The target is bS20, a protein of the small subunit of the bacterial ribosome. The binding site lies across its helices, on a surface that mixes tyrosines with charged and other polar side chains. The binder is a nanobody of 123 residues, numbered sequentially along its chain rather than by an antibody scheme.

Target sequence: MPNTRQAKKRMRRDAKRRLRNRYHLSRMRTYIKNFRRMIENGEIDKAKEYINEVISVIYHTAAKGVIHKNEAARRASRVYKLLNKALQQQQAQA

Starting nanobody: EVQLVESGGGLVQPGGSLRLSCAASGFTFSFAIMYWVRQAPGKGLEWVSEIDSDGNFIKYADSVEGRFTISRDNAKNTLYLQMNSLRPEDTAVYYCAKFSGRLFPNVLASLSRGQGTLVTVSS

This is the structural model for those sequences.
Amino acid sequence: MPNTRQAKKRMRRDAKRRLRNRYHLSRMRTYIKNFRRMIENGEIDKAKEYINEVISVIYHTAAKGVIHKNEAARRASRVYKLLNKALQQQQAQA
Amino acid sequence: EVQLVESGGGLVQPGGSLRLSCAASGFTFSFAIMYWVRQAPGKGLEWVSEIDSDGNFIKYADSVEGRFTISRDNAKNTLYLQMNSLRPEDTAVYYCAKFSGRLFPNVLASLSRGQGTLVTVSS
Repeated sequence: MPNTRQAKKRMRRDAKRRLRNRYHLSRMRTYIKNFRRMIENGEIDKAKEYINEVISVIYHTAAKGVIHKNEAARRASRVYKLLNKALQQQQAQA
Repeated sequence: EVQLVESGGGLVQPGGSLRLSCAASGFTFSFAIMYWVRQAPGKGLEWVSEIDSDGNFIKYADSVEGRFTISRDNAKNTLYLQMNSLRPEDTAVYYCAKFSGRLFPNVLASLSRGQGTLVTVSS
């Protein structure tokens, strides 16, 4: 009973944290989606520039504590691998 | 290379308004998440606002929410901050900034910023 004030404070804090997390996750997912779309559409020169912003958003999301650093590293690795595969395919003609 | 040039600062009375502009070059502005940050005299750097590449994700510091509006014009490579209902505690050098991504775990150290524009709010 003496912690009812603390329980209410925790509920308000958790609600703010959920909204903040949703913001950062949604932004990160949008950047990754846009990058994949550039690759799928053959816009490789655009993708080579855009990847810097995607990587930045992924690690910014981790720095906010929204995702673990291991998840950020995994997502960044997948993004780099996708670009490298696309670059190899761009040079392979036959 | 990234170049950011802020303008529009000046002296204004409490309750007044100013509009800051930032001209960007040396990178693809339309891809970048852009920020306004400020530094009051003798204080550390404070995040004010951020806006994503398309303007779909916008966030403000609690201290300025409802009074400041961030916007961008990707065709003109320009970032804006409309500051209304200014208070003496808003006095600071305001910087336009871009998230670089090179310093992954340290967000503040990951910002490339301009020279700044001074805003003074005095009664």

All structures and effects described here are computed, and none has been confirmed by experiment. Each mutant is made from the best design so far and compared with it, and a substitution is carried forward only where stated.

With F57E in the nanobody's CDR2, predicted affinity falls. Phe57 lies against target Tyr23, Ser26, Arg27 and Thr30, whereas the glutamate mutant cannot be placed reliably. A negative charge near Arg27 apparently does not replace the ring's broad packing surface.

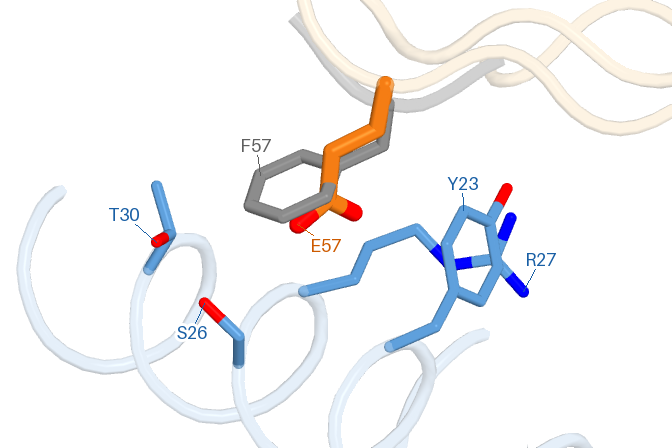
F57E overlaid on the earlier pose, with the old side chain gray, the new one orange and target Tyr23, Ser26, Arg27 and Thr30 blue. The close-ups each come from a single predicted structure, whose polar contacts are dashed; the text goes by what most predictions agree on, which may be fewer bonds.

I33E, in CDR1, brings a large predicted loss. Ile33 rests against target Arg27, Tyr31 and Val57, and with glutamate the binding geometry becomes uncertain. One likely cost is stripping water from a carboxylate where a hydrocarbon side chain used to sit.

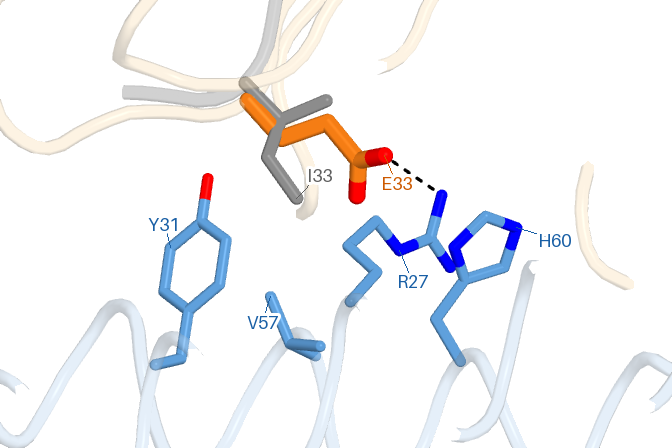
I33E with target Arg27, Tyr31, Val57 and His60.

The F57N mutant is predicted to bind more weakly. Asparagine is neutral, yet it too leaves the complex poorly defined. This suggests that the trouble goes beyond charge to the loss of the ring covering target Tyr23 and its neighbors.

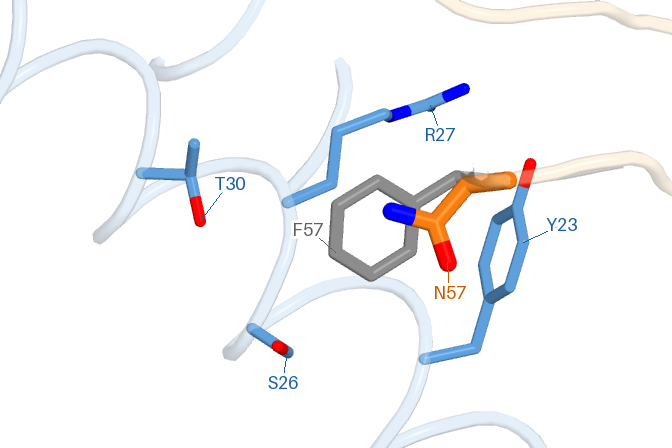
F57N overlaid on the earlier pose, with target Tyr23, Ser26, Arg27 and Thr30.

F31I, in CDR1, lowers predicted affinity. The nanobody's Phe31 touches target Met38, Glu49 and Tyr50, but no dependable arrangement emerges for isoleucine. Both side chains are hydrophobic, so shape may be responsible: isoleucine branches at the beta carbon, right beside the backbone.

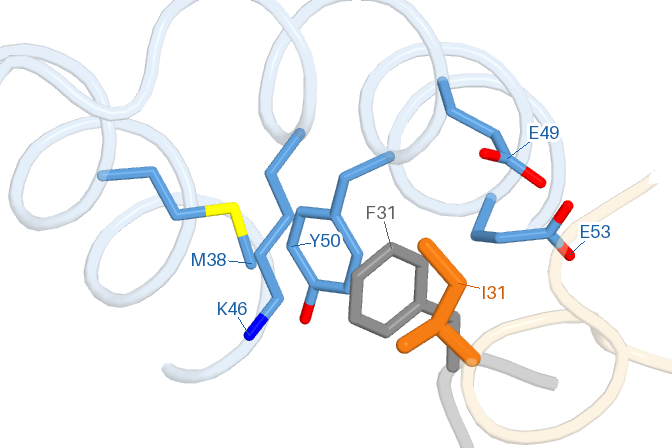
F31I with target Met38, Lys46, Glu49, Tyr50 and Glu53.

With V107F in CDR3, predicted affinity rises, and the substitution is kept. Both side chains meet target His60, but a ring plausibly offers the histidine a broader face. Elsewhere, nanobody Thr28 and Ile33 gain backbone hydrogen bonds to target Glu49 and Glu53, respectively, and Phe31 reaches target Lys46. In exchange, nanobody Lys98 loses its salt bridge to Glu53 and Phe99 leaves His60, so the gain may reflect this wider adjustment.

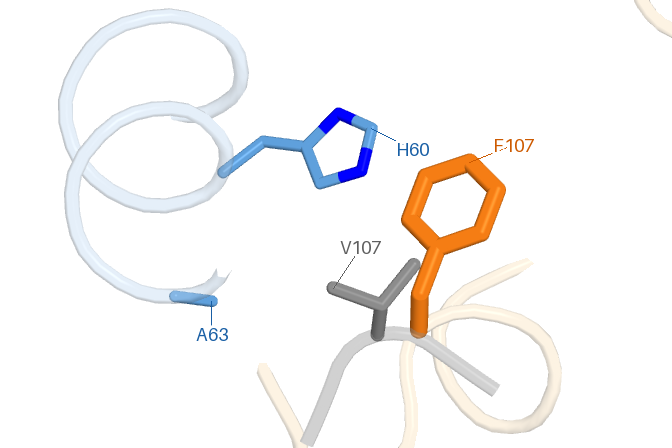
V107F with target His60 and Ala63.

Predicted affinity falls sharply with I33W. In the best design so far, Ile33 touches target Tyr31 and makes its backbone hydrogen bond to Glu53. The tryptophan mutant has no trustworthy placement, probably because its indole is too bulky for this space.

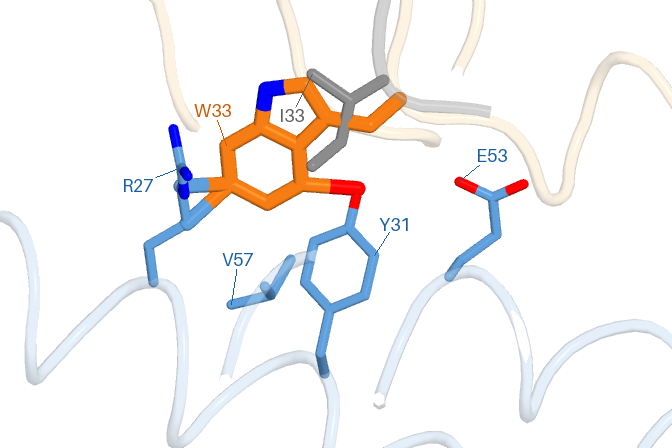
I33W with target Arg27, Tyr31, Glu53 and Val57.

F31Y gives a predicted loss. Tyrosine keeps the phenylalanine's contacts with target Met38, Lys46, Glu49 and Tyr50, so these do not explain the result. The added hydroxyl may give up water without finding a partner in return.

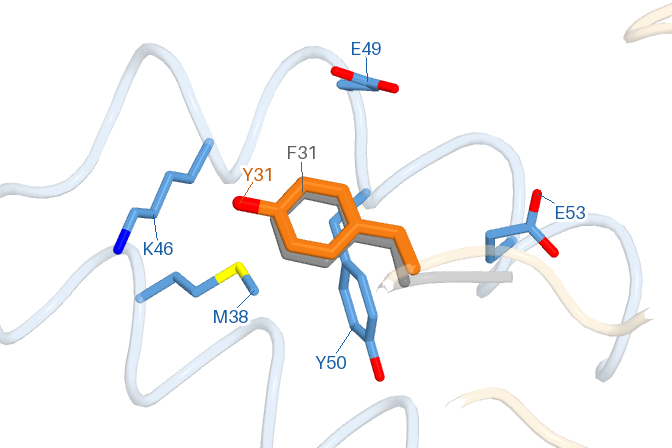
F31Y with target Met38, Lys46, Glu49, Tyr50 and Glu53.

In CDR3, F99L lowers predicted affinity. Phe99 spans target Asn52 and Ser56, while the smaller leucine retains only Ser56. Nanobody Lys98 recovers its salt bridge to target Glu53, but target Tyr31 loses its packing with nanobody Asp52 and its backbone hydrogen bond with Ser53. The restored charge pair seems insufficient to offset these losses.

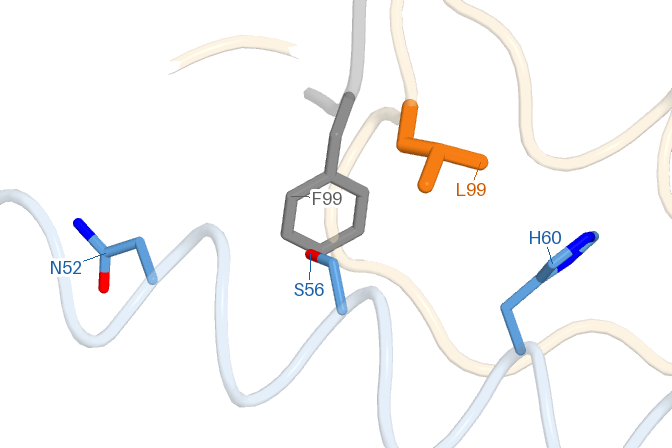
F99L with target Asn52, Ser56 and His60.

The I33D mutant is predicted to bind more weakly. In place of isoleucine's contacts with target Tyr31 and Glu53, aspartate forms salt bridges to Arg27 and Lys64 and touches His60, and the nanobody shifts position. Its Tyr35 now packs and hydrogen bonds with His60, its Phe31 trades target Met38 for Glu53, and its Thr28 loses the hydrogen bonds to target Glu49. Attractive new charge pairs can thus accompany a poorer interface overall.

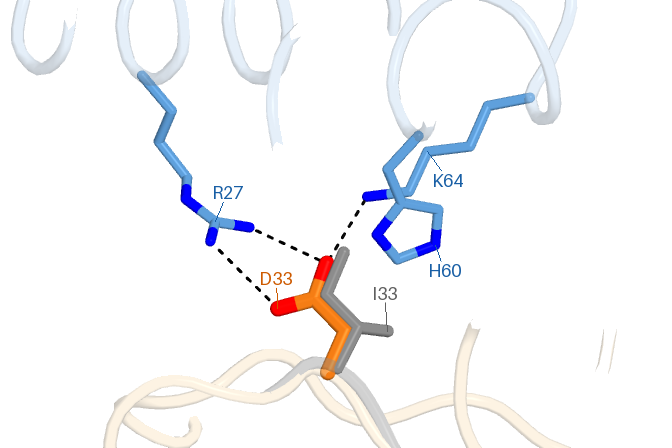
I33D with target Arg27, His60 and Lys64, the earlier nanobody overlaid on the new pose.

D54E, in CDR2, gives a predicted gain and is carried forward with V107F. The side chain keeps its charge and grows by one methylene. Neither residue makes a persistent contact with the target, so the contacts leave this gain unexplained.

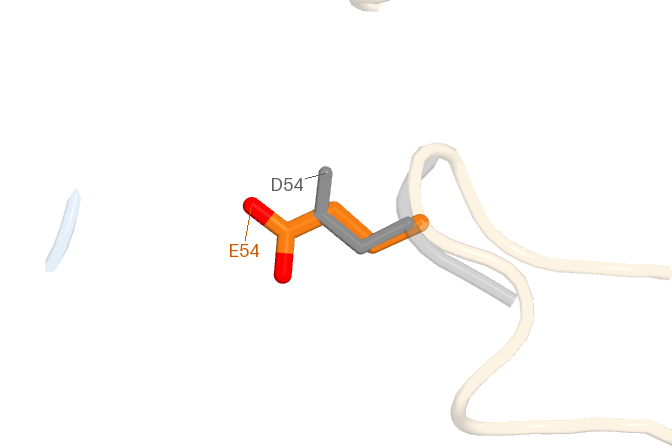
D54E, with no target residue near enough to be drawn.

The F31L mutant is predicted to bind more tightly and becomes the best design so far. Leucine keeps target Lys46, Glu49 and Tyr50 but gives up Met38, and nanobody Ile33 loses a contact with target Arg27. Fit may matter more here than the extent of contact: leucine has neither isoleucine's branch beside the backbone nor tyrosine's hydroxyl.

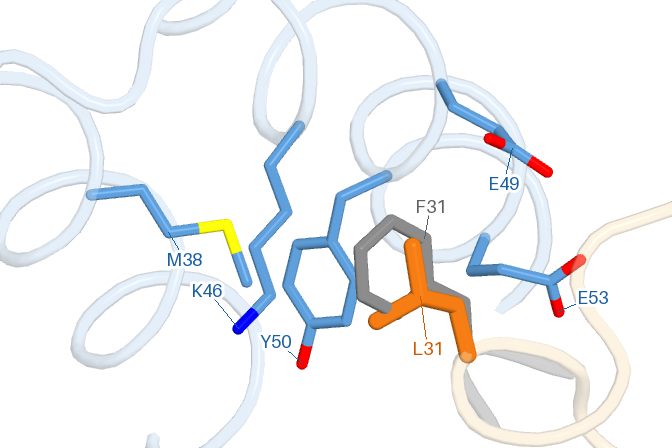
F31L with target Met38, Lys46, Glu49, Tyr50 and Glu53.

With F99W, predicted affinity falls. Although larger, tryptophan keeps only target Ser56 and loses Asn52, as leucine does at this position. Nanobody Thr28 also loses its backbone hydrogen bond to target Glu49. Phenylalanine appears to have the shape needed to span this patch.

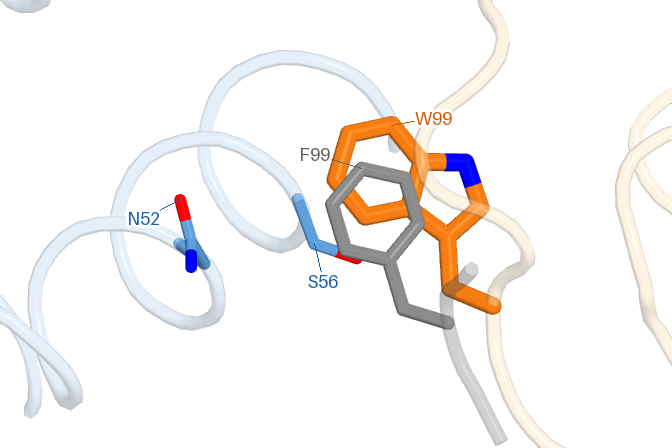
F99W with target Asn52 and Ser56.

L103F, in CDR3, leaves predicted affinity essentially unchanged and is not kept. Leucine and phenylalanine both lie against target Tyr59, and pairing one aromatic ring with another brings no evident benefit.

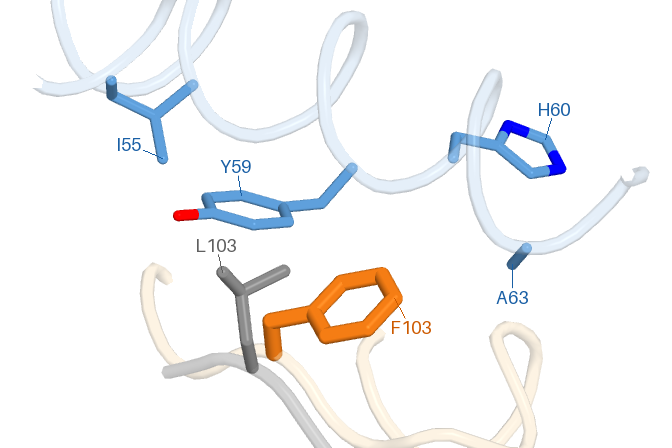
L103F with target Ile55, Tyr59, His60 and Ala63.

L103I raises predicted affinity and joins the retained substitutions. The partner is still target Tyr59, so no new contact accounts for the gain. Beta branching may steady the loop or present a better surface to the ring.

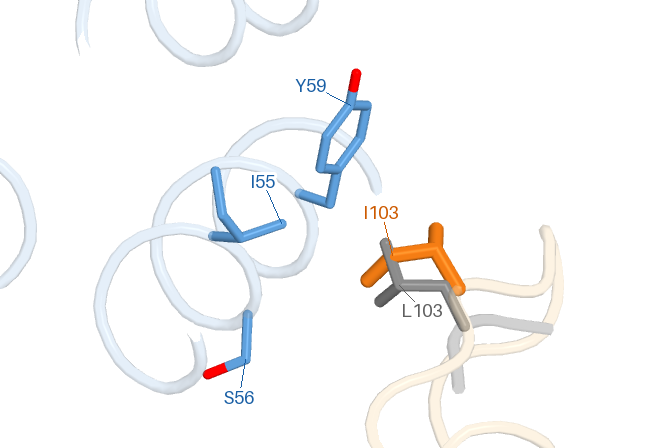
L103I with target Ile55, Ser56 and Tyr59.

F57P causes a large predicted loss. It removes the ring that covers target Tyr23, Ser26, Arg27 and Thr30, and the nanobody's position becomes uncertain. Proline also restricts the backbone and lacks an amide hydrogen, so it may distort CDR2.

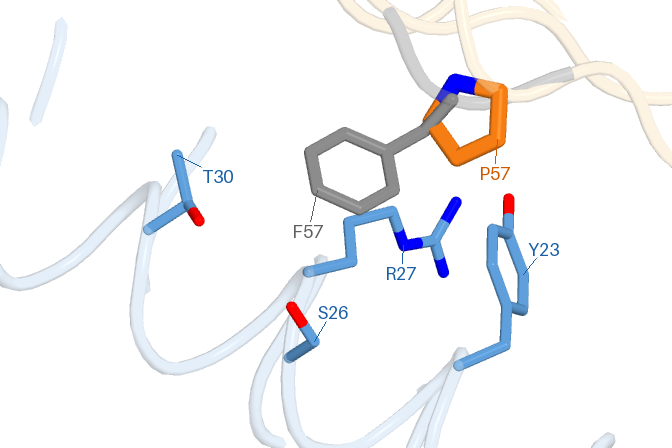
F57P with target Tyr23, Ser26, Arg27 and Thr30.

The I58N mutant is predicted to bind far more weakly. Either side chain only grazes target Tyr23, so direct contacts do not explain the effect. Ile58 may instead support CDR2 through hydrophobic packing within the nanobody, positioning its neighbors Phe57 and Lys59.

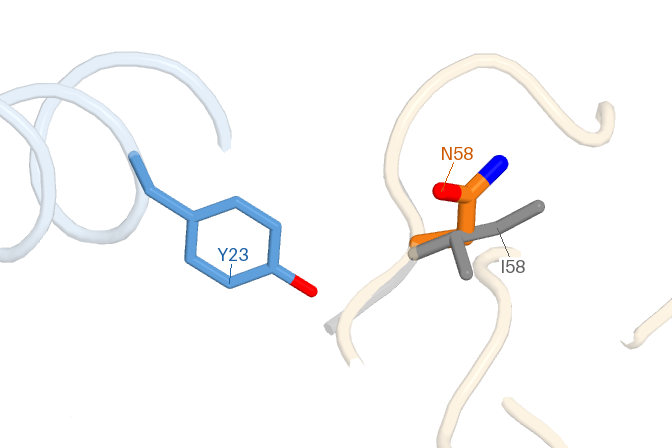
I58N with target Tyr23.

Predicted affinity falls with F57M. Methionine preserves the contacts with target Tyr23, Ser26 and Arg27 but misses Thr30, while nanobody Lys59 gains a contact with target Arg20. A flexible hydrophobic chain seems only a partial replacement for a flat ring along this helix.

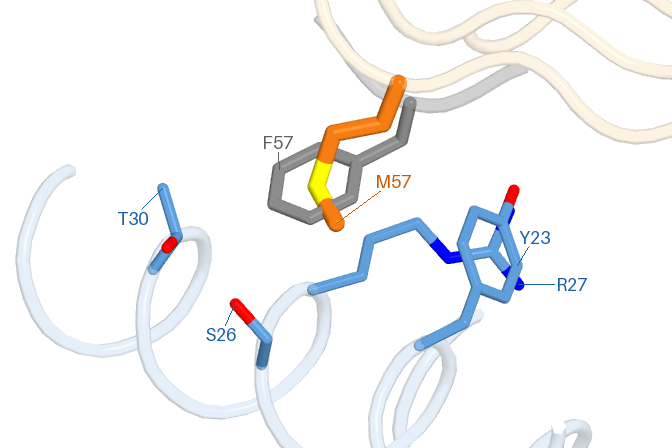
F57M with target Tyr23, Ser26, Arg27 and Thr30.

I33V yields a predicted loss. Valine retains both the packing against target Tyr31 and the backbone hydrogen bond to Glu53, so the contacts show no clear cause. Being one carbon smaller, it may fill the space less completely.

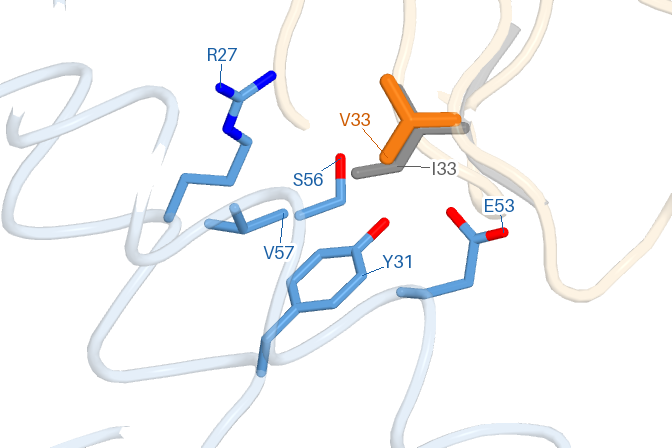
I33V with target Arg27, Tyr31, Glu53, Ser56 and Val57.

The best design overall is F31L+D54E+L103I+V107F. It is predicted to bind far more tightly than the starting nanobody, and its interface is modelled with confidence.

Final nanobody: EVQLVESGGGLVQPGGSLRLSCAASGFTFSLAIMYWVRQAPGKGLEWVSEIDSEGNFIKYADSVEGRFTISRDNAKNTLYLQMNSLRPEDTAVYYCAKFSGRIFPNFLASLSRGQGTLVTVSS

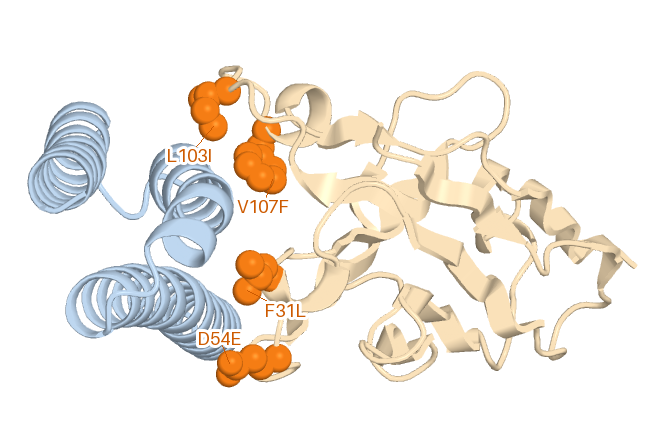
The final complex, with the target pale blue, the nanobody pale orange and the side chains of F31L+D54E+L103I+V107F as orange spheres.

Against this target, the predictions favor closely fitted hydrophobic side chains on all three nanobody loops. In CDR1, these are leucine at 31, against target Lys46, Glu49 and Tyr50, and isoleucine at 33, against target Tyr31. In CDR2, phenylalanine at 57 covers the target helix from Tyr23 to Thr30, with Ile58 retained beside it. In CDR3, they favor phenylalanine at 99 over target Asn52 and Ser56, isoleucine at 103 on target Tyr59, and phenylalanine at 107 on target His60.

Polar contacts complete the modelled interface, although their positions are not varied here. Nanobody Thr28, Glu50 and Ser53 hydrogen bond to target Glu49, Tyr23 and Tyr31, respectively, while Glu50 and framework Asp62 form salt bridges with target Arg27 and Lys16. Glutamate is preferred to aspartate at nanobody position 54, for no visible reason.

The predictions argue against acidic, bulkier or smaller residues at 33, isoleucine or tyrosine at 31, and leucine or tryptophan at 99. They also disfavor asparagine at 58 and any loss of the ring at 57, especially to proline.